Client: My target is dihydroneopterin aldolase from Lysobacter: MDTIYITGLQVDMRVGVYDWERQGHQPLRLDLELTLPEGTPLSDGDKRATIDYGHVVEAVRTFIGAREDALLETLGEALCAHLLERFDAQAVRLRIDKPQAALLLGCAHVGIDLVRRR

The starting design is a 69-residue minibinder: GKEIFFKNVEFKDNEYRIFAVLDDDGNLRALIYNRKTGETRKFWAQLEKGKEYSDDDLIYIILYFIILR

The two are predicted to dock like this:
């Protein structure tokens, strides 16, 4: 199976319940991996049969940009479901972390790490 | 090698069981079970390379993630 992955995607979103988290959007950092069905056509210069990395990035940004969530888990679960459906993926692995929380807690990254399958 | 630990912690009127694994790459993963509500939470962090963390540091990170949501 082929995997498409995108790492270090930064998206600004209002997420969290505390006043400082709600004063404006905070950066989120996303890593994602889409597992394609066996035999999925790869790009041959014709976009009709392939998954385009740019379309995945745009879908993620559009999906997140339309939301306000109190919990990172709620966003993560919804995004996984959306990607599975939209891209006919067999599986999605999604890491979302909050860089500001990571700094506060003394970690490189802190957040959620989800795997969802069809 | 991997470190595995279990901890029972009382925190903000709840009782948590924490099952955590820290791997060689600095990934700390935990399942946090609230014994009063039956809720299970998942947690992931990447620890900083070259920084030392005590077991209490790891529990602190996990519990504060729970309250930061």
């Amino acid at each position: 199976m082929d995997t498409i992955y995108i790492t270090g995607l930064q998206v600004d979103m209002r997420v969290g319940v505390y006043d400082w988290e709600r004063q404006g959007h905070q950066p989120l950092r996303l890593d994602l991996e889409l597992t394609l069905p066996e035999g999925t056509p790869l790009s041959d210069g014709d976009k009709r049969a392939t998954i385009d990395y740019g379309h995945v990035v745009e879908a993620v940004r559009t999906f997140i940009g339309a939301r306000e969530d109190a919990l990172l888990e709620t966003l993560g679960e919804a995004l996984c479901a959306h990607l599975l459906e939209r891209f006919d993926a067999q599986a999605v692995r999604l890491r979302i972390d909050k860089p500001q929380a990571a700094l506060l807690l003394g970690c490189a990254h802190v957040g959620i790490d989800l795997v969802r399958r069809r | 090698g991997k470190e595995i630990f279990f901890k029972n912690v009382e925190f903000k009127d709840n009782e948590y069981r924490i099952f955590a694994v820290l791997d060689d790459d600095g990934n700390l993963r935990a399942l946090i079970y609230n014994r009063k509500t039956g809720e299970t939470r998942k947690f992931w962090a990447q620890l900083e390379k070259g920084k030392e963390y005590s077991d209490d540091d790891l529990i602190y990170i996990i519990l504060y993630f729970i309250i930061l949501r």

How does it sit on the target?

Consultant: Every structure and binding outcome here is a computed prediction, not a measurement. The binder's fourth strand pairs with a target strand, making backbone hydrogen bonds from W44 to target G111 and from Q46 to target A108 and H109. Its helix rests against target Y18, L105, C107, V110 and G111. Binder R29 and R41 form salt bridges with target D113 and E73, respectively. This is our first baseline, meaning the best design so far, on which each change is made.

Client: Would Q46N be a step backward for this binder?

Consultant: Yes, predicted binding worsens sharply. Besides its backbone bonds, Q46 lies against target A108 and H109. Asparagine keeps the amide but is one carbon shorter, and the design has no reliable placement on the target. Glutamine's reach may matter here.

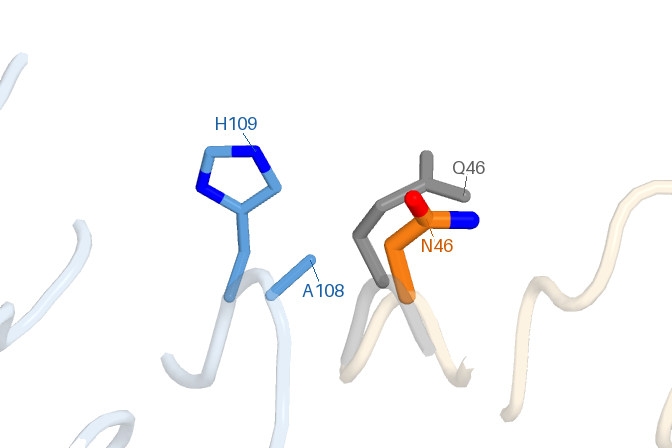
Q46N beside target A108 and H109, with the old side chain gray, the new one orange and target residues blue. Only one of the repeated predictions is pictured each time, with dashes for its possible hydrogen bonds; only those that persist from model to model count as bonds in the text.

Client: Where does L47K belong: stronger binder, weaker binder, or no change?

Consultant: Weaker binder, by prediction. L47 sits in a loop and only grazes target C107 and A108, yet with lysine the binding arrangement becomes uncertain. Such light contacts do not explain the loss.

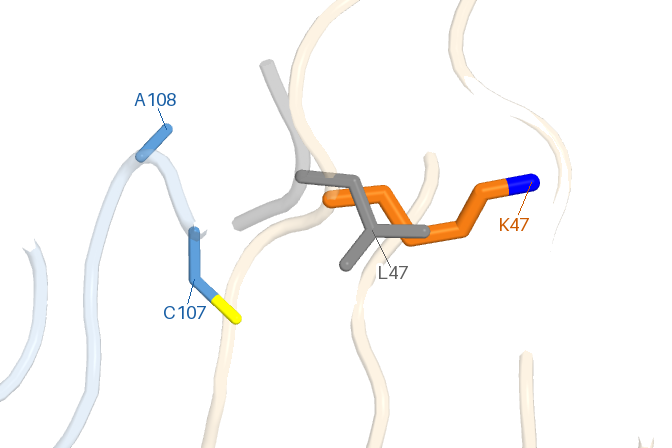
L47K near target C107 and A108.

Client: How does F43L change affinity for the target?

Consultant: It probably raises it, according to the prediction. On the fourth strand, both phenylalanine and leucine rest against target V110. A smaller hydrophobic side chain may fit more comfortably where the strands meet. F43L joins the baseline.

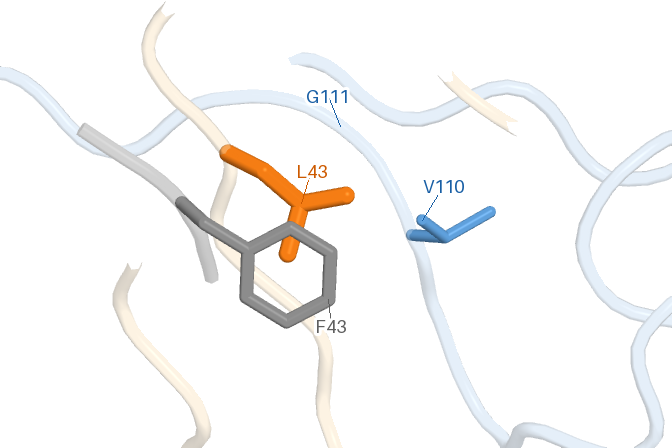
F43L beside target V110 and G111.

Client: Would L43M strengthen how the binder grips the target?

Consultant: Yes, it strengthens modelled binding. Leucine sits against target V110, whereas methionine only brushes V110 and G111, so closer contact is not the explanation. Perhaps a flexible, unbranched chain lets its neighbours settle better. The baseline now carries M43.

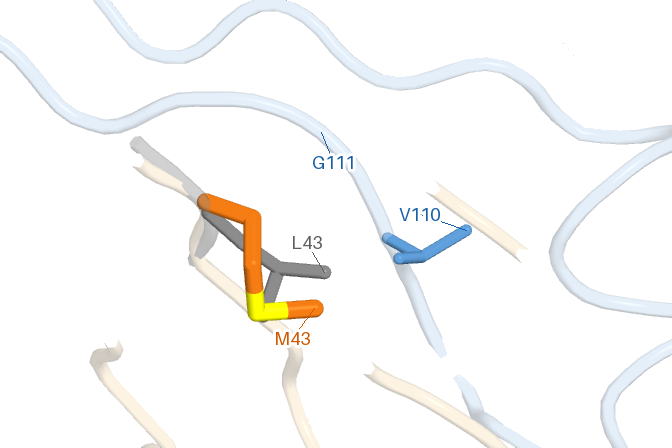
L43M beside target V110 and G111.

Client: Does Y60A compromise binding relative to that baseline?

Consultant: Yes, it is predicted to compromise it severely. Y60, on the helix, leans on target L105. Alanine removes the ring, and no dependable complex emerges. Covering that hydrophobic leucine plausibly helps hold the helix against the target.

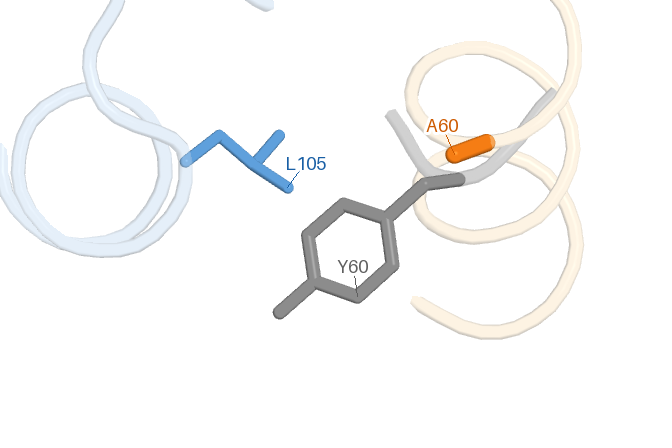
Y60A next to target L105.

Client: Does F65H undermine what the baseline already does well?

Consultant: Yes, expected binding falls a long way. F65 extends from the helix onto target V110 and G111, and with histidine the binder finds no clear seat. A smaller, more polar ring probably suits this nonpolar patch poorly.

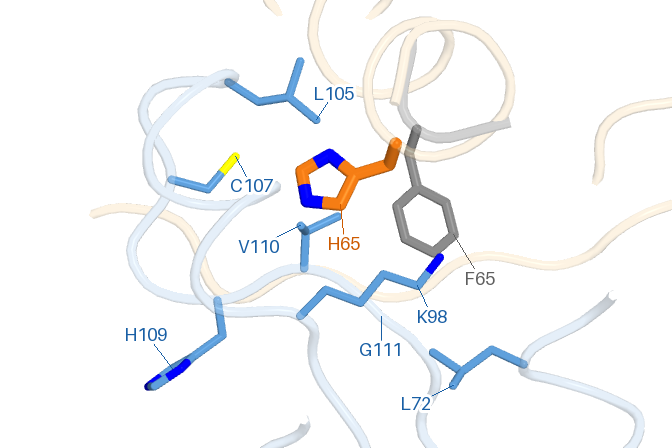
F65H laid onto the earlier pose, among target residues including L105, V110 and G111.

Client: Would W44V+Y53F be a step backward?

Consultant: Yes, a large one in predicted binding. W44 spreads across target R95, H109, G111, I112 and D113, while Y53, in a loop, hydrogen-bonds to the backbone of target G106. The new design cannot be placed with confidence. Valine offers far less surface and phenylalanine lacks the hydroxyl, so either change could be responsible.

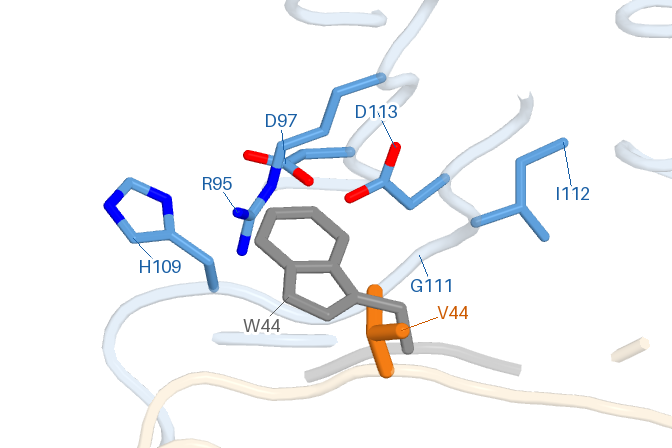
W44V with target R95, D97, H109, G111, I112 and D113.

Client: Sort N27H+F65L for me: stronger, weaker, or no change?

Consultant: Much weaker, as modelled, and without a settled position. N27, on the third strand, only skims target R95, while F65 covers target V110 and G111. Losing the aromatic ring is a reasonable suspect, but its effect cannot be separated from that of N27H.

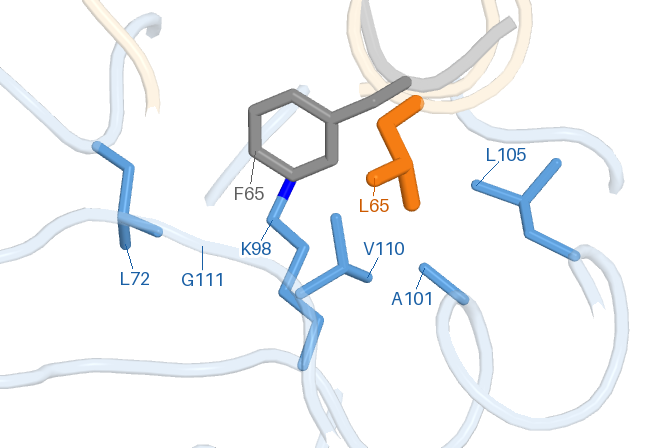
F65L laid onto the earlier pose, near target residues including A101, L105, V110 and G111.

Client: What does A45R do to affinity?

Consultant: It probably lowers it, and the predicted drop is large. The methyl group of A45, on the fourth strand, tucks against target V110. Arginine leaves the docking uncertain, probably because a long, charged chain has no room in that nonpolar spot.

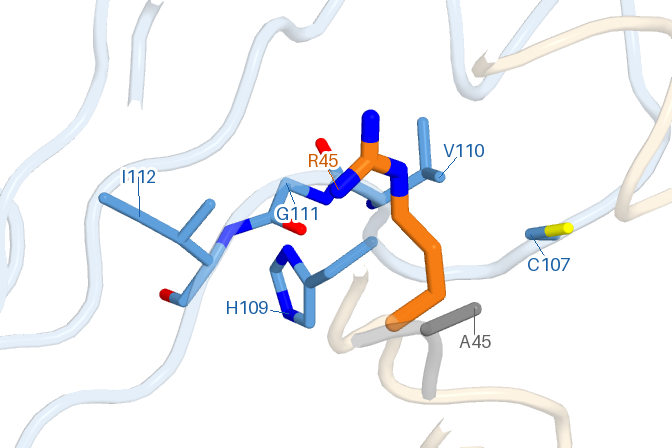
A45R laid onto the earlier pose, with target C107, H109, V110, G111 and I112.

Client: Would R17N+K42Y strengthen the grip?

Consultant: Yes, it strengthens computed binding. Position 17, on the second strand, makes no lasting target contact before or after. In the baseline, K42 on the fourth strand touches target E73 and makes a backbone hydrogen bond to it. Tyrosine keeps both interactions, reaches target I112 and L114, and hydrogen-bonds to target E77. Binder E48 also gains contact with target G106.

Tyrosine seems well matched, offering a ring to the hydrophobic residues and a hydroxyl to the acid, though the paired changes prevent crediting it alone. Both enter the baseline.

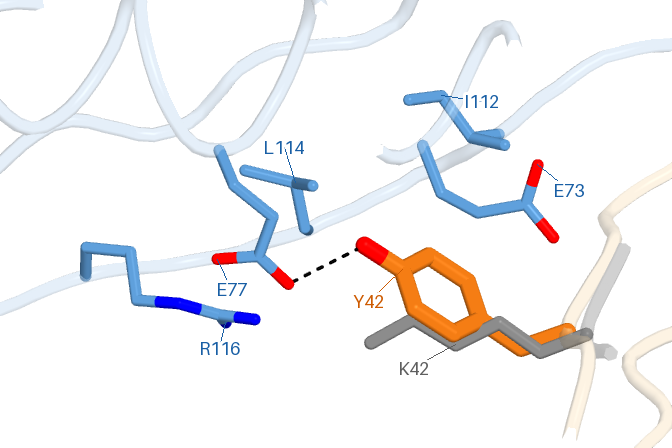
K42Y with target E73, E77, I112, L114 and R116.

Client: Does R41L+Q46M compromise binding relative to the new baseline?

Consultant: Yes, heavily, in the prediction. R41, on the fourth strand, lies against target L71 and forms the salt bridge with E73, which leucine cannot make. Methionine removes Q46's amide beside target A108 and H109. No trustworthy arrangement results, and either loss might account for it.

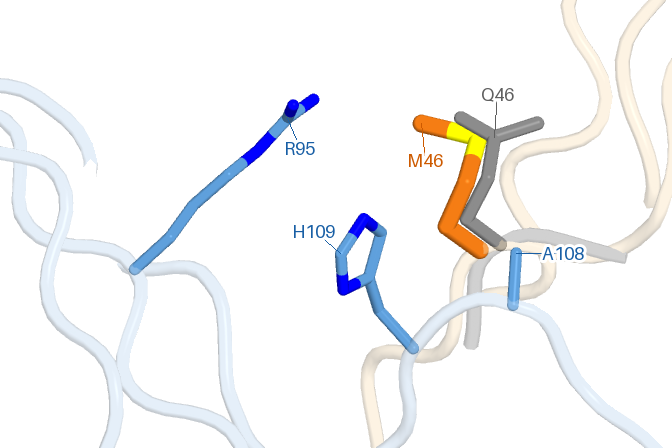
Q46M laid onto the earlier pose, beside target R95, A108 and H109.

Client: Does A45T undermine the baseline's hold on the target?

Consultant: Yes, it greatly undermines the modelled hold. Threonine is only modestly larger than the alanine facing target V110, yet the binder's placement becomes unreliable. Together with A45R, this suggests a tight space with little tolerance for added bulk or polarity.

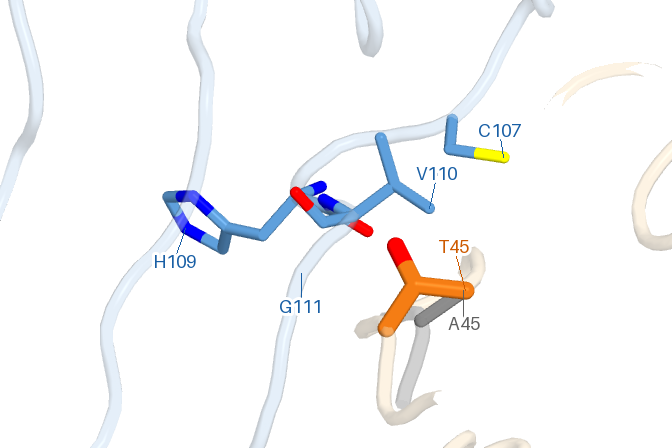
A45T laid onto the earlier pose, with target C107, H109, V110 and G111.

Client: Would Y42A+Y64W set this binder back?

Consultant: Yes, predicted binding is far worse, with no well-defined complex. Alanine cannot reproduce Y42's side-chain contacts with target E77, I112 and L114. Y64, on the helix, has only glancing contact with target L105 in the baseline, and tryptophan adds bulk there. Lost contacts, crowding or both could contribute.

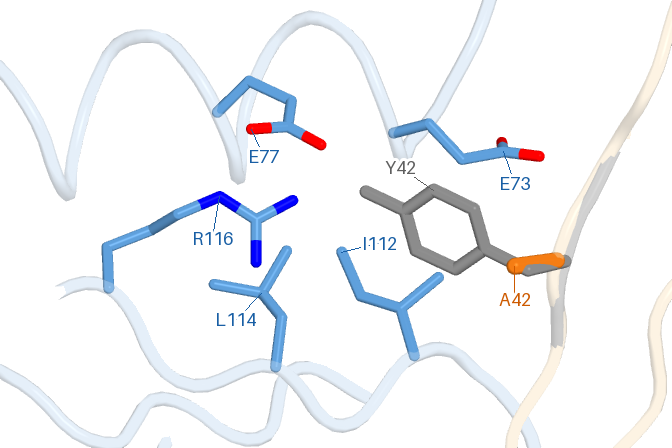
Y42A laid onto the earlier pose, with target E73, E77, I112, L114 and R116.

Client: Which bin takes Q46Y+L68D: stronger, weaker, or no change?

Consultant: Weaker, by a wide computed margin. Tyrosine puts a bulky ring where Q46 meets target A108 and H109. Aspartate puts a charge where L68, on the helix, meets hydrophobic target L104. Both are plausible mismatches, but the binder's position is unresolved and neither change is isolated.

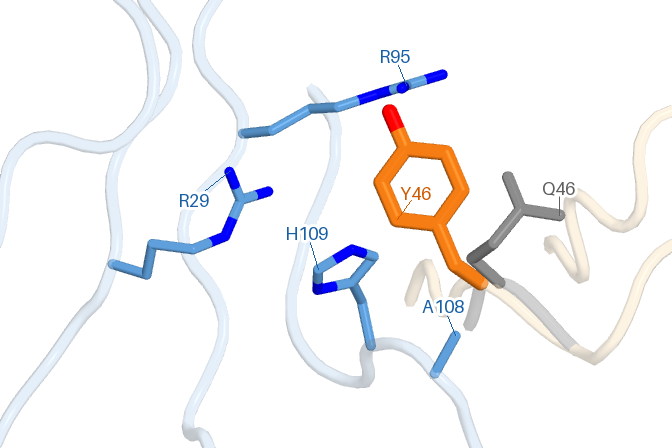
Q46Y laid onto the earlier pose, with the target's R29, R95, A108 and H109.

Client: How does F65M change affinity?

Consultant: It is expected to lower it greatly. Methionine preserves hydrophobic character opposite target V110 and G111, yet gives no convincing fit. Alongside the histidine and leucine designs, this suggests that the site favors a ring that is broad, flat and nonpolar.

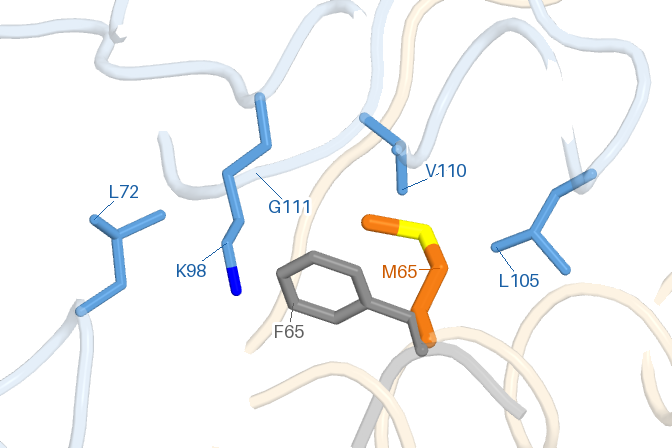
F65M laid onto the earlier pose, with target L72, K98, L105, V110 and G111.

Client: Would Y42F+L47K tighten the grip?

Consultant: No, the predicted grip is much weaker. F42 keeps the backbone bond to target E73 and the contacts with E73, I112 and L114, but loses the hydrogen bond to E77. At position 47, light contact with target C107 and A108 narrows to A108 alone. Binder F65 gains contact with target I112, which does not compensate. The missing hydroxyl may matter, but L47K was already unfavorable alone, so Y42F cannot take all the blame.

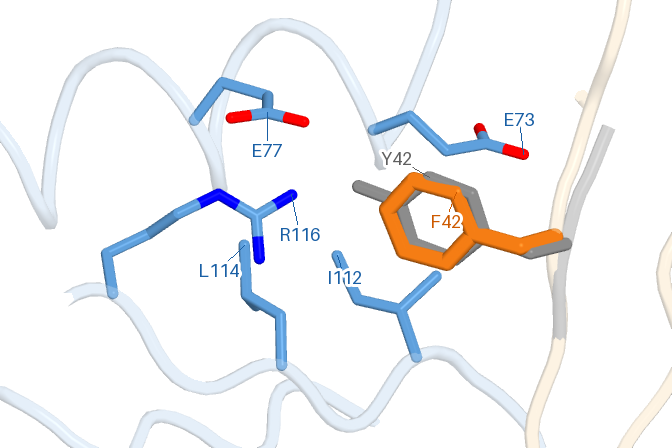
Y42F with target E73, E77, I112, L114 and R116.

Client: Does R69H compromise binding relative to the baseline?

Consultant: Yes, modelled binding suffers badly. R69, at the binder's C-terminus, rests on target L71, whereas histidine makes no persistent target contact. Arginine's long chain probably supplies a reach and a hydrocarbon surface that histidine cannot match.

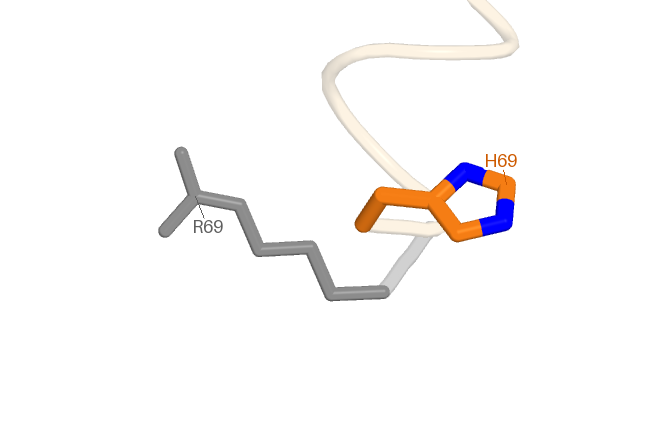
R69H with the old binder laid onto the new pose, and no target residue close enough to be drawn.

Client: Does F65S+R69W undermine what the baseline does well?

Consultant: Yes, it deeply undermines predicted binding. Serine removes the ring over target V110 and G111, tryptophan replaces the flexible arginine at target L71, and the docking becomes unclear. The loss fits the earlier sensitivity of both positions, though their shares are unknown.

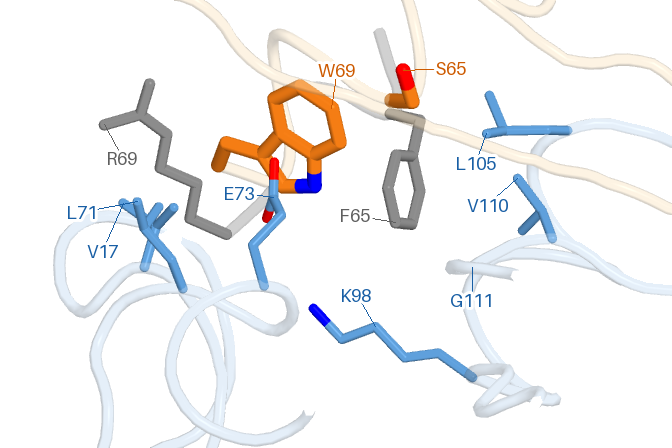
F65S+R69W laid onto the earlier pose, with target residues including L71, L105, V110 and G111.

Client: Which design comes out best overall?

Consultant: The one carrying R17N+K42Y+F43M, with M43 reached by way of leucine. It is predicted to bind far better than the start, and its interface is modelled with confidence.

Its sequence is: GKEIFFKNVEFKDNEYNIFAVLDDDGNLRALIYNRKTGETRYMWAQLEKGKEYSDDDLIYIILYFIILR

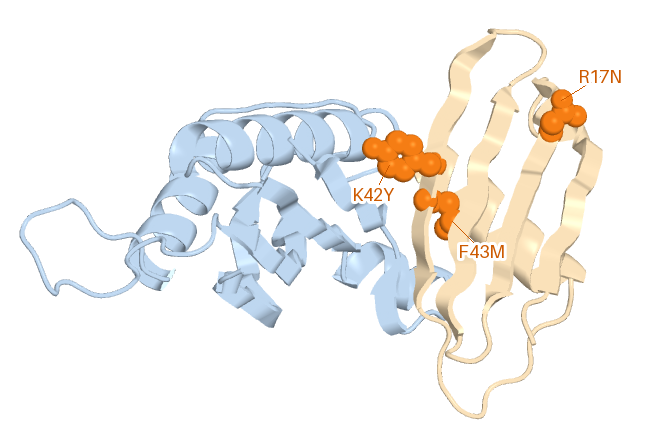
The whole final complex, with the target pale blue, the binder pale orange and the side chains changed by R17N+K42Y+F43M as orange spheres.

Client: What does this target want from a binder?

Consultant: The predictions favor a binder strand paired with the target's A108 to G111 stretch, with a broad W44, a tiny A45 and glutamine at 46. At 43, they prefer flexible methionine to leucine, and leucine to phenylalanine. Tyrosine at 42 appears to suit target E77, I112 and L114, although its gain comes together with R17N.

Around that strand, they favor aromatic rings on the helix, with Y60 over target L105 and F65 over target V110 and G111, plus a long R69 reaching target L71. The best design also keeps R41's salt bridge, Y53's hydroxyl and hydrophobic L68, though the evidence for these, as for W44, comes only from paired changes.

The predictions argue against enlarging position 45, shortening 46, placing lysine at 47 or histidine at 69, stripping the ring from 60, or trading F65 for a polar or nonaromatic side chain.